# Shaping a minibinder against a Panacea domain protein

The target is an antitoxin SocA-like Panacea domain-containing protein from Alphaproteobacteria, possibly just one domain of it. The binding site joins a loop near its N-terminus with helices and loops near its C-terminus, mixing hydrophobic and charged side chains.

Target sequence: MHLPSKKSLNFSYPVERGLQRFRELIIYISDKSKDDPDFGSVKLNKILYFADFIAYERFGVPLTGMVYQKLTNGPAPRALLPVRAELIEEGAIRLESVPTFSFVQLRTVALRKAITDLFFADEISLVDEIIADLSGHNATDVSLRSHDLRWKAVQLNDPIPYDFIYLDTNQLTDDDIRRSKELAGEFGWR

The binder has 66 residues arranged in four helices.

Starting design: MTAAERVVEGLRQLLEEAKDDPDALAEVSQGIARLVARNSEIADAFFRRLPGTEQGRLYLEWLERQ

Co-folded model of the target and the binder:
């Protein structure tokens, strides 16, 4: 069988040292985004979300496996606030309030370099790609959509399943069609 | 409502929102086909909940044309 069919619904994913990787990604992204005038909490959350979900699709395992939920302004990790508070207490980051035209932007500012030894080179390359694609200095990559089907299918405040990455418009295979027809028959659907 | 049932309600809403746009309906239906082929808990909930609904009919008609 090329596609596993026995899978439970999973809003988190066990990743070795996943919480440590999540902490260091916050620092890494904040350091790499220090010169982006649009880098606030919403953009931090989008970068983390895309990093985990695209890693899940591309590598078969997310970078951190944290739980992401649907919020009004896009997907966000559920653990962001408590983890960011811990990082502030450790002196690894600080928060800076920056007035903008219509609101106050809350920026995460890195106070040390991230420990990138926790990641393989291709994992860091993915994060760098996402940062560049969402930067105020670069065009947004069409493939990095924060209001995609994955987000649209979820109720406000609900977690987003990692398997929702398969809602993307990737190529449909003959096995996908055959399997759906088999399932419809098994449940007497017709 | 279980977590799987909430997920499937979201899929039903995607089909409903796409019902008058054939390209959108095909996009949503392809996504659902990929998803149910790879996740048995979602597949079970989907194929139990949607028979008899308009959204289930839209998906089945798309599927039969494949």
């Amino acid at each position: 069988m090329h596609l596993p069919s026995k899978k439970s619904l999973n809003f988190s994913y066990p990743v070795e040292r996943g919480l440590q990787r999540f902490r260091e990604l916050i620092i890494y992204i904040s350091d790499k985004s220090k010169d982006d005038p649009d880098f606030g909490s919403v953009k931090l959350n989008k970068i983390l979300y895309f990093a985990d979900f695209i890693a899940y699709e591309r590598f078969g395992v997310p970078l951190t496996g944290m739980v992401y939920q649907k919020l009004t302004n896009g997907p966000a990790p559920r653990a962001l606030l408590p983890v960011r508070a811990e990082l502030i207490e450790e002196g690894a980051i600080r928060l800076e309030s920056v007035p903008t035209f219509s609101f106050v932007q809350l920026r995460t500012v890195a106070l040390r370099k991230a420990i990138t030894d926790l990641f393989f080179a291709d994992e860091i390359s993915l994060v760098d790609e996402i940062i560049a694609d969402l930067s105020g200095h670069n065009a947004t990559d069409v493939s990095l959509r924060s209001h995609d089907l994955r987000w649209k299918a979820v109720q406000l405040n609900d977690p987003i399943p990692y398997d929702f990455i398969y809602l993307d418009t990737n190529q449909l295979t003959d096995d996908d069609i055959r399997r759906s027809k088999e399932l419809a028959g098994e449940f007497g659907w017709r | 409502m279980t977590a799987a049932e909430r997920v499937v309600e979201g899929l039903r809403q995607l089909l409903e929102e796409a019902k008058d746009d054939p390209d959108a309906l095909a996009e949503v239906s392809q996504g659902i086909a990929r998803l149910v082929a790879r996740n048995s808990e979602i597949a079970d909930a989907f194929f139990r909940r949607l028979p008899g609904t308009e959204q289930g009919r839209l998906y089945l008609e798309w599927l039969e044309r494949q």

All structures and effects on binding described here are predicted by computation, and none has been measured. Each step makes one or two substitutions in the current lead, the best design so far, and is compared with it.

## Helices 2 and 3 beside the target's aspartates

Step 1 makes R38L in binder helix 2, and the variant is expected to bind about as well as the starting design, which remains the current lead. Leucine still rests against target Y166 but cannot keep arginine's salt bridge to target D176. Binder R34 takes over that bridge while giving up its hydrogen bonds to the target backbone, so a neighbour may be compensating.

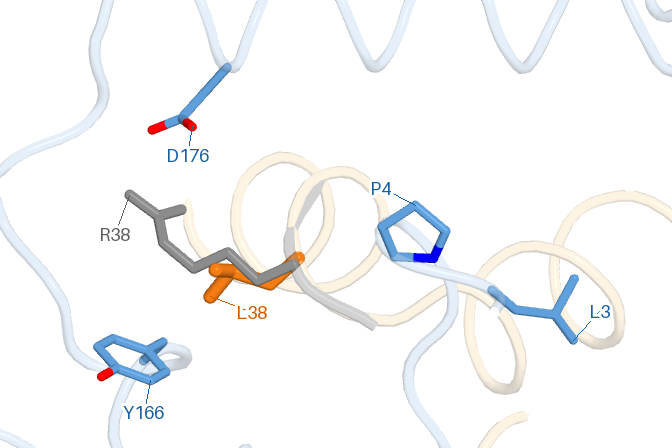
R38L near target Y166 and D176, with the old side chain gray, the new one orange and target residues blue. Dashes in these pictures mark polar contacts in a single prediction; the discussion ignores those that don't recur across predictions.

Step 2 pairs A3I in helix 1 with I42D in helix 3. The result is expected to be a weaker binder and is dropped. Binder I3 keeps target F11 and also reaches P159. At position 42, hydrophobic contact with target L9 gives way to an aspartate lying against target S8 and close to D163. Repulsion between the two acids is a plausible cause, though neither substitution is tested alone.

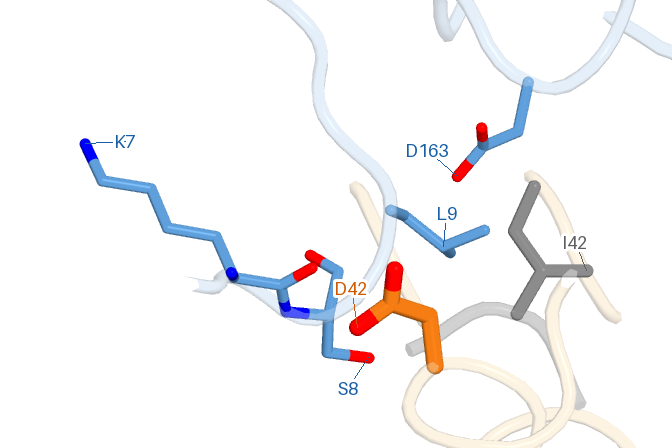
I42D near target S8, L9 and D163, with the old binder laid onto the new pose.

## The loop after helix 2, and the outer helices

Step 3 combines N39W, in the loop after helix 2, with Y59L in helix 4. A much weaker binder is expected, so neither is kept. Binder N39 hydrogen-bonds to target D163 and the backbone of S8, whereas tryptophan only leans on target K6 and D163. Binder Y59 hydrogen-bonds to target S180 and touches W189, while the shorter leucine finds no consistent partner. Either loss could matter.

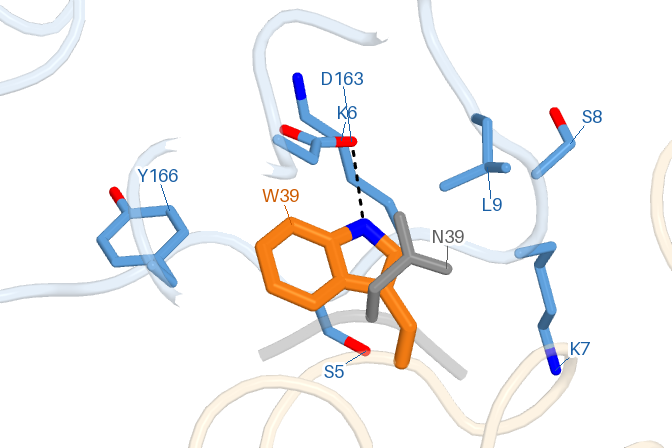
N39W among target K6, S8 and D163.

In step 4, G10L in helix 1 and L63E in helix 4 give what is expected to be a far weaker binder, and the current lead stands. Binder L10 gains packing against target A153, V154 and Q155. Binder E63 stays against target S180 and K181, adding hydrogen bonds to both and a salt bridge to R190. A few contacts vanish elsewhere, but the contacts do not readily explain so large a decline. One possibility is the cost of stripping water from a glutamate in a leucine's place.

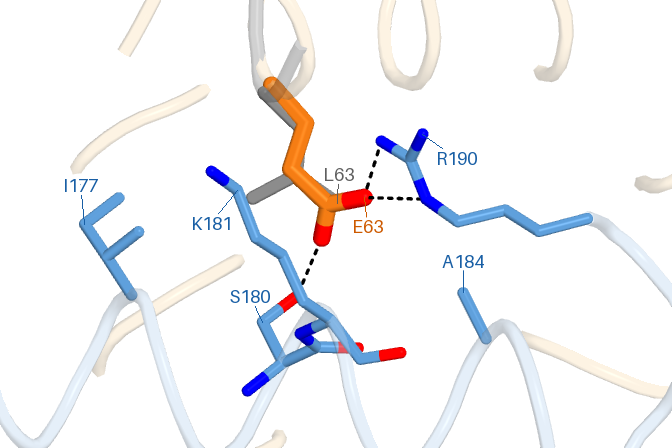
L63E beside target S180, K181 and R190.

Step 5 tests N39L alone in the loop. This design is expected to be a weaker binder and is set aside. Leucine is close to asparagine in size and touches target K7 and D163, but its side chain cannot form the hydrogen bonds to target S8 and D163. This suggests that the position needs polar groups as well as a suitable shape.

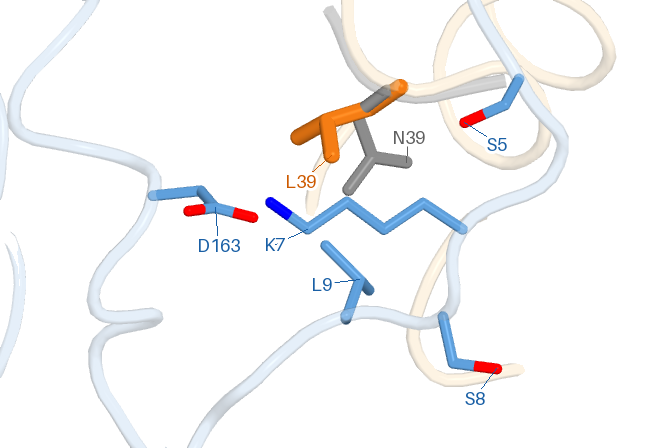
N39L near target K7, S8 and D163.

## Helix 2 and its surroundings

With L35Y and R38I, both in helix 2, step 6 is expected to yield a weaker binder, and both are discarded. Tyrosine retains leucine's contacts with target D163, F164 and L167, adding Y166 and a hydrogen bond to D163. Isoleucine loses the bridge to target D176, and binder R34 again picks it up. Since a similar change at 38 is tolerated in step 1, suspicion falls on the bulkier tyrosine, although isoleucine need not behave like leucine.

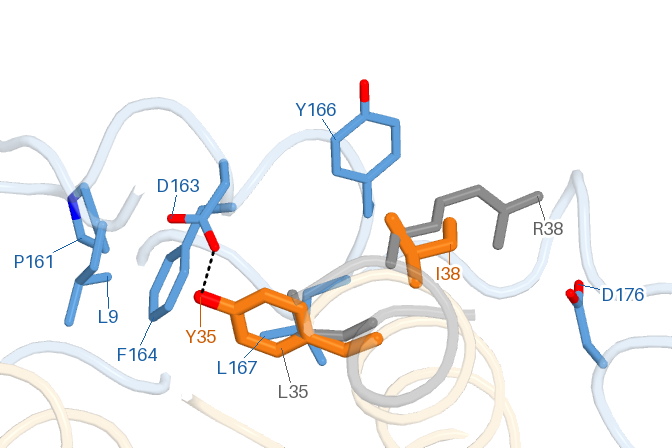
L35Y and R38I facing target D163, F164, Y166, L167 and D176.

Step 7 introduces I32Y in helix 2 and L60I in helix 4. The pair is expected to make a weaker binder, leaving the starting design in place. Binder I32 only grazes target L167, while tyrosine settles against it. Binder I60 keeps target R190 and adds W189. Elsewhere some contacts form and others break, including that of binder A37 with target D176, and no clear cause emerges.

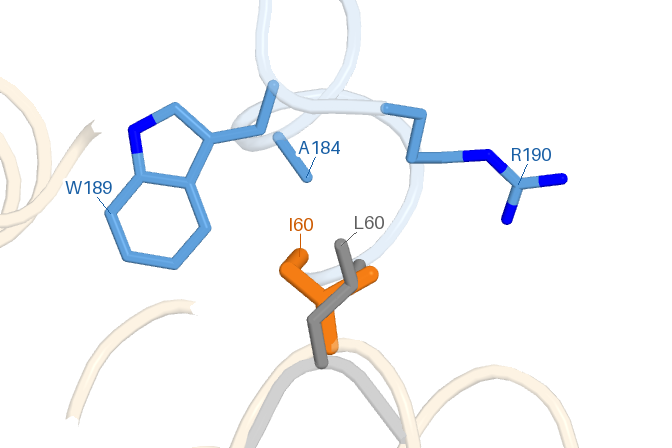
L60I beside target A184, W189 and R190.

Step 8 trims helix 2 with V36A. The variant is expected to be a stronger binder and becomes the current lead. Valine presses on target L183, whereas alanine only brushes L183 and S180. Meanwhile, binder F47 gains contact with target S180 and a backbone hydrogen bond to W189, and binder I42 reaches target F164. The smaller side chain may let helix 3 seat better, so losing a local contact can benefit the whole interface.

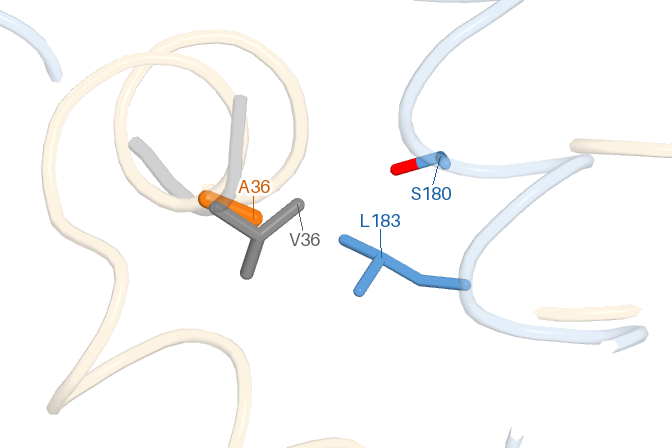
V36A next to target S180 and L183.

## Around the two ends of the target chain

Step 9 brings together V28L in helix 2 and F47A in helix 3. This is expected to be a much weaker binder, and it goes no further. Position 28 hardly meets target L149 with either side chain. Binder F47, however, spans target S180, L183, A184, F187 and W189, and alanine retains only F187. Removing the aromatic ring from this largely hydrophobic patch is the likely cause, though the pairing prevents proof.

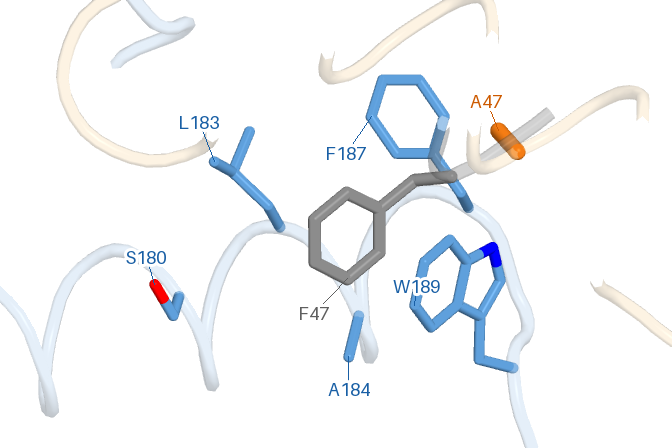
F47A amid target S180, L183, A184, F187 and W189.

Step 10 makes Q13F in helix 1 and P51K in the loop after helix 3. A stronger binder is expected, and both join V36A in the current lead. Phenylalanine gives up glutamine's hydrogen bond to target Q155 and only skims K152, but binder R6 now bonds to Q155 instead. Lysine keeps proline's contact with target W189, adds G188 and hydrogen-bonds to the backbone of F187. The gain cannot be assigned to either substitution from this step.

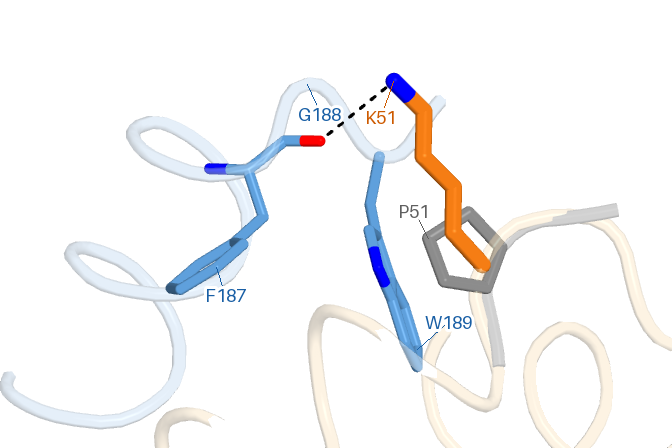
P51K alongside target F187, G188 and W189.

N39Q, the loop substitution of step 11, is expected to produce a weaker binder, so asparagine stays. In the current lead, binder N39 hydrogen-bonds to target D163. Glutamine, one carbon longer, merely touches D163 and bonds to the backbone of target S8 instead. Polarity alone seems insufficient: tryptophan, leucine and glutamine all lose the D163 bond, suggesting that asparagine's reach matters too.

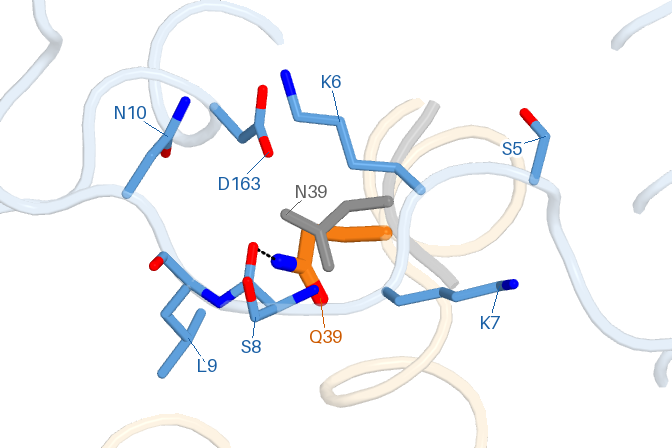
N39Q near target S8 and D163.

Step 12 places L60Q in helix 4, with essentially no change in expected binding strength, and it is not carried forward. Leucine contacts target W189 and R190 in the current lead, while glutamine keeps only W189. The packing on R190 therefore appears to contribute little.

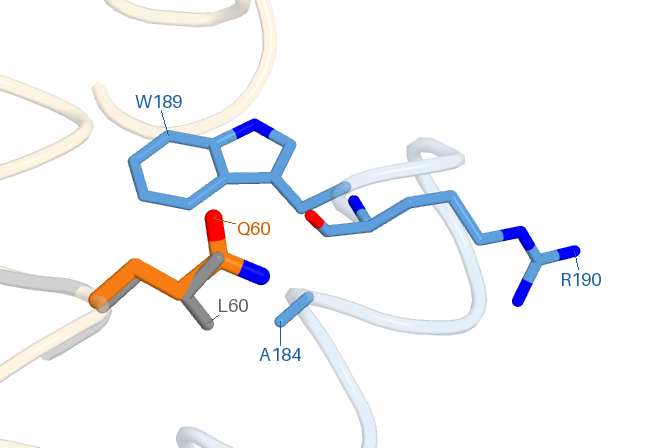
L60Q beside target W189 and R190.

Step 13 tries K51V in the loop after helix 3. The design is expected to bind about as strongly as the current lead, which keeps its lysine. Valine touches target W189 but loses G188 and the hydrogen bond to F187, while binder Y59 regains target W189. Lysine's extra contacts thus look dispensable. The gain in step 10 may instead come from removing proline or from Q13F.

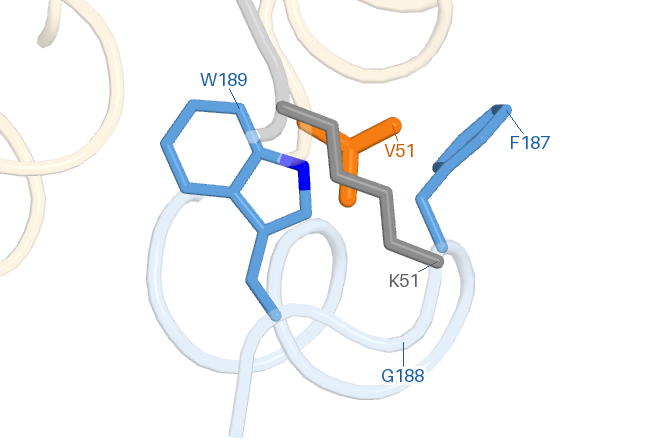
K51V next to target F187, G188 and W189.

## Helices 1 and 2 along the hydrophobic surface

Step 14 combines V7F in helix 1 with G31I in helix 2. The outcome is expected to be a far weaker binder, and neither is retained. Binder V7 sits against target L9, F11 and F164. Phenylalanine keeps F164 but trades the other two for target A153 and V154. Binder G31 scarcely reaches target Y166 and L167, while isoleucine meets target L149, R150 and T169. Binder L11 and L35 each lose a contact, so added bulk at either site may disturb the fit.

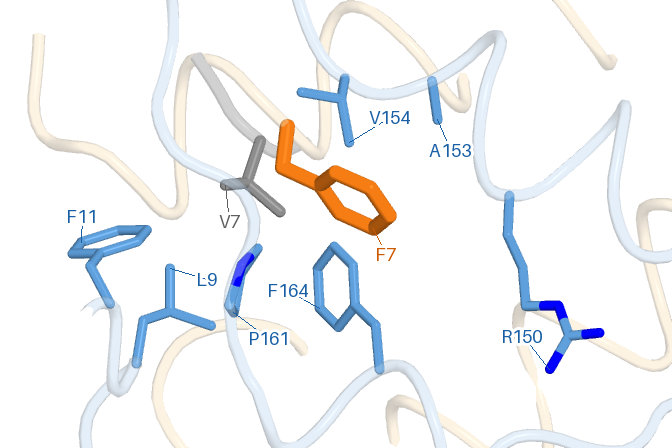
V7F among target L9, F11, A153, V154 and F164.

Step 15 makes V7L in helix 1 and Q30E in helix 2. This variant is expected to be a stronger binder and becomes the current lead. Leucine preserves valine's contacts with target L9, F11 and F164 and extends to P161. Glutamate lies against target L172 just as glutamine does. Elsewhere, binder D44 gains a salt bridge to target K6, and binder I42 again meets target F164. Better filling of the hydrophobic patch is a reasonable explanation, though Q30E may contribute.

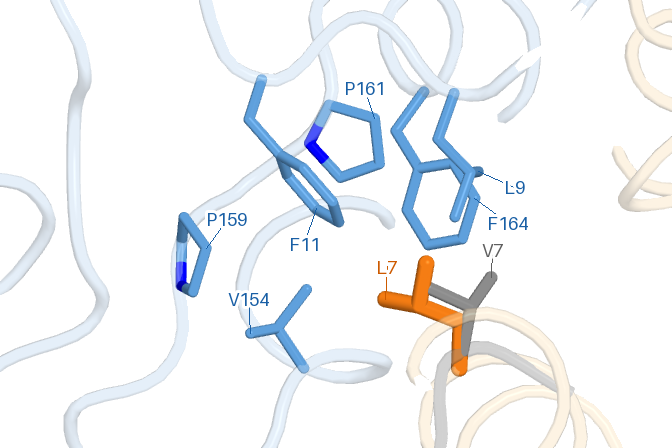
V7L against target L9, F11, P161 and F164.

## The whole interface

The best design overall carries V7L, Q13F, Q30E, V36A and P51K. It is expected to be a much stronger binder than the starting design, and its interface is predicted with confidence.

Final design: MTAAERLVEGLRFLLEEAKDDPDALAEVSEGIARLAARNSEIADAFFRRLKGTEQGRLYLEWLERQ

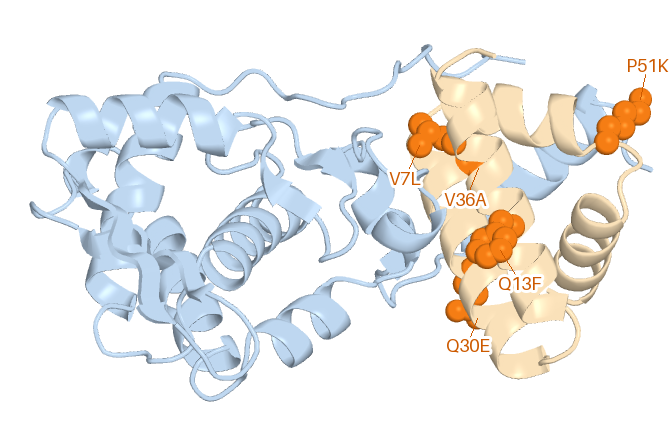
The final complex, with the target pale blue, the binder pale orange and side chains that differ from the start as orange spheres.

The predictions favor a binder that covers two hydrophobic regions of this target. Aliphatic side chains at binder positions 7, 35 and 42 meet the surface formed by target L9, F11, F164 and L167. An aromatic ring at binder position 47 lies across target L183, A184, F187 and W189, apparently helped by a small alanine at binder position 36.

Between these regions, the predictions favor asparagine at binder position 39, hydrogen-bonded to target D163. This preference and the one for alanine at 36 rest on single substitutions, making them the clearest lessons. Binder positions 38, 51 and 60 are more forgiving, each tolerating a substitution of quite different chemistry.

The changes to avoid, beyond replacing N39, are inferred from paired substitutions and are less certain. In the binder, they are acids at 42 or 63, loss of the rings at 47 or 59, aromatic bulk at 7, 32 or 35, and large side chains in place of the glycines at 10 and 31. Across these steps, side chains that fit their surroundings appear to count for more in predicted binding than added contacts alone.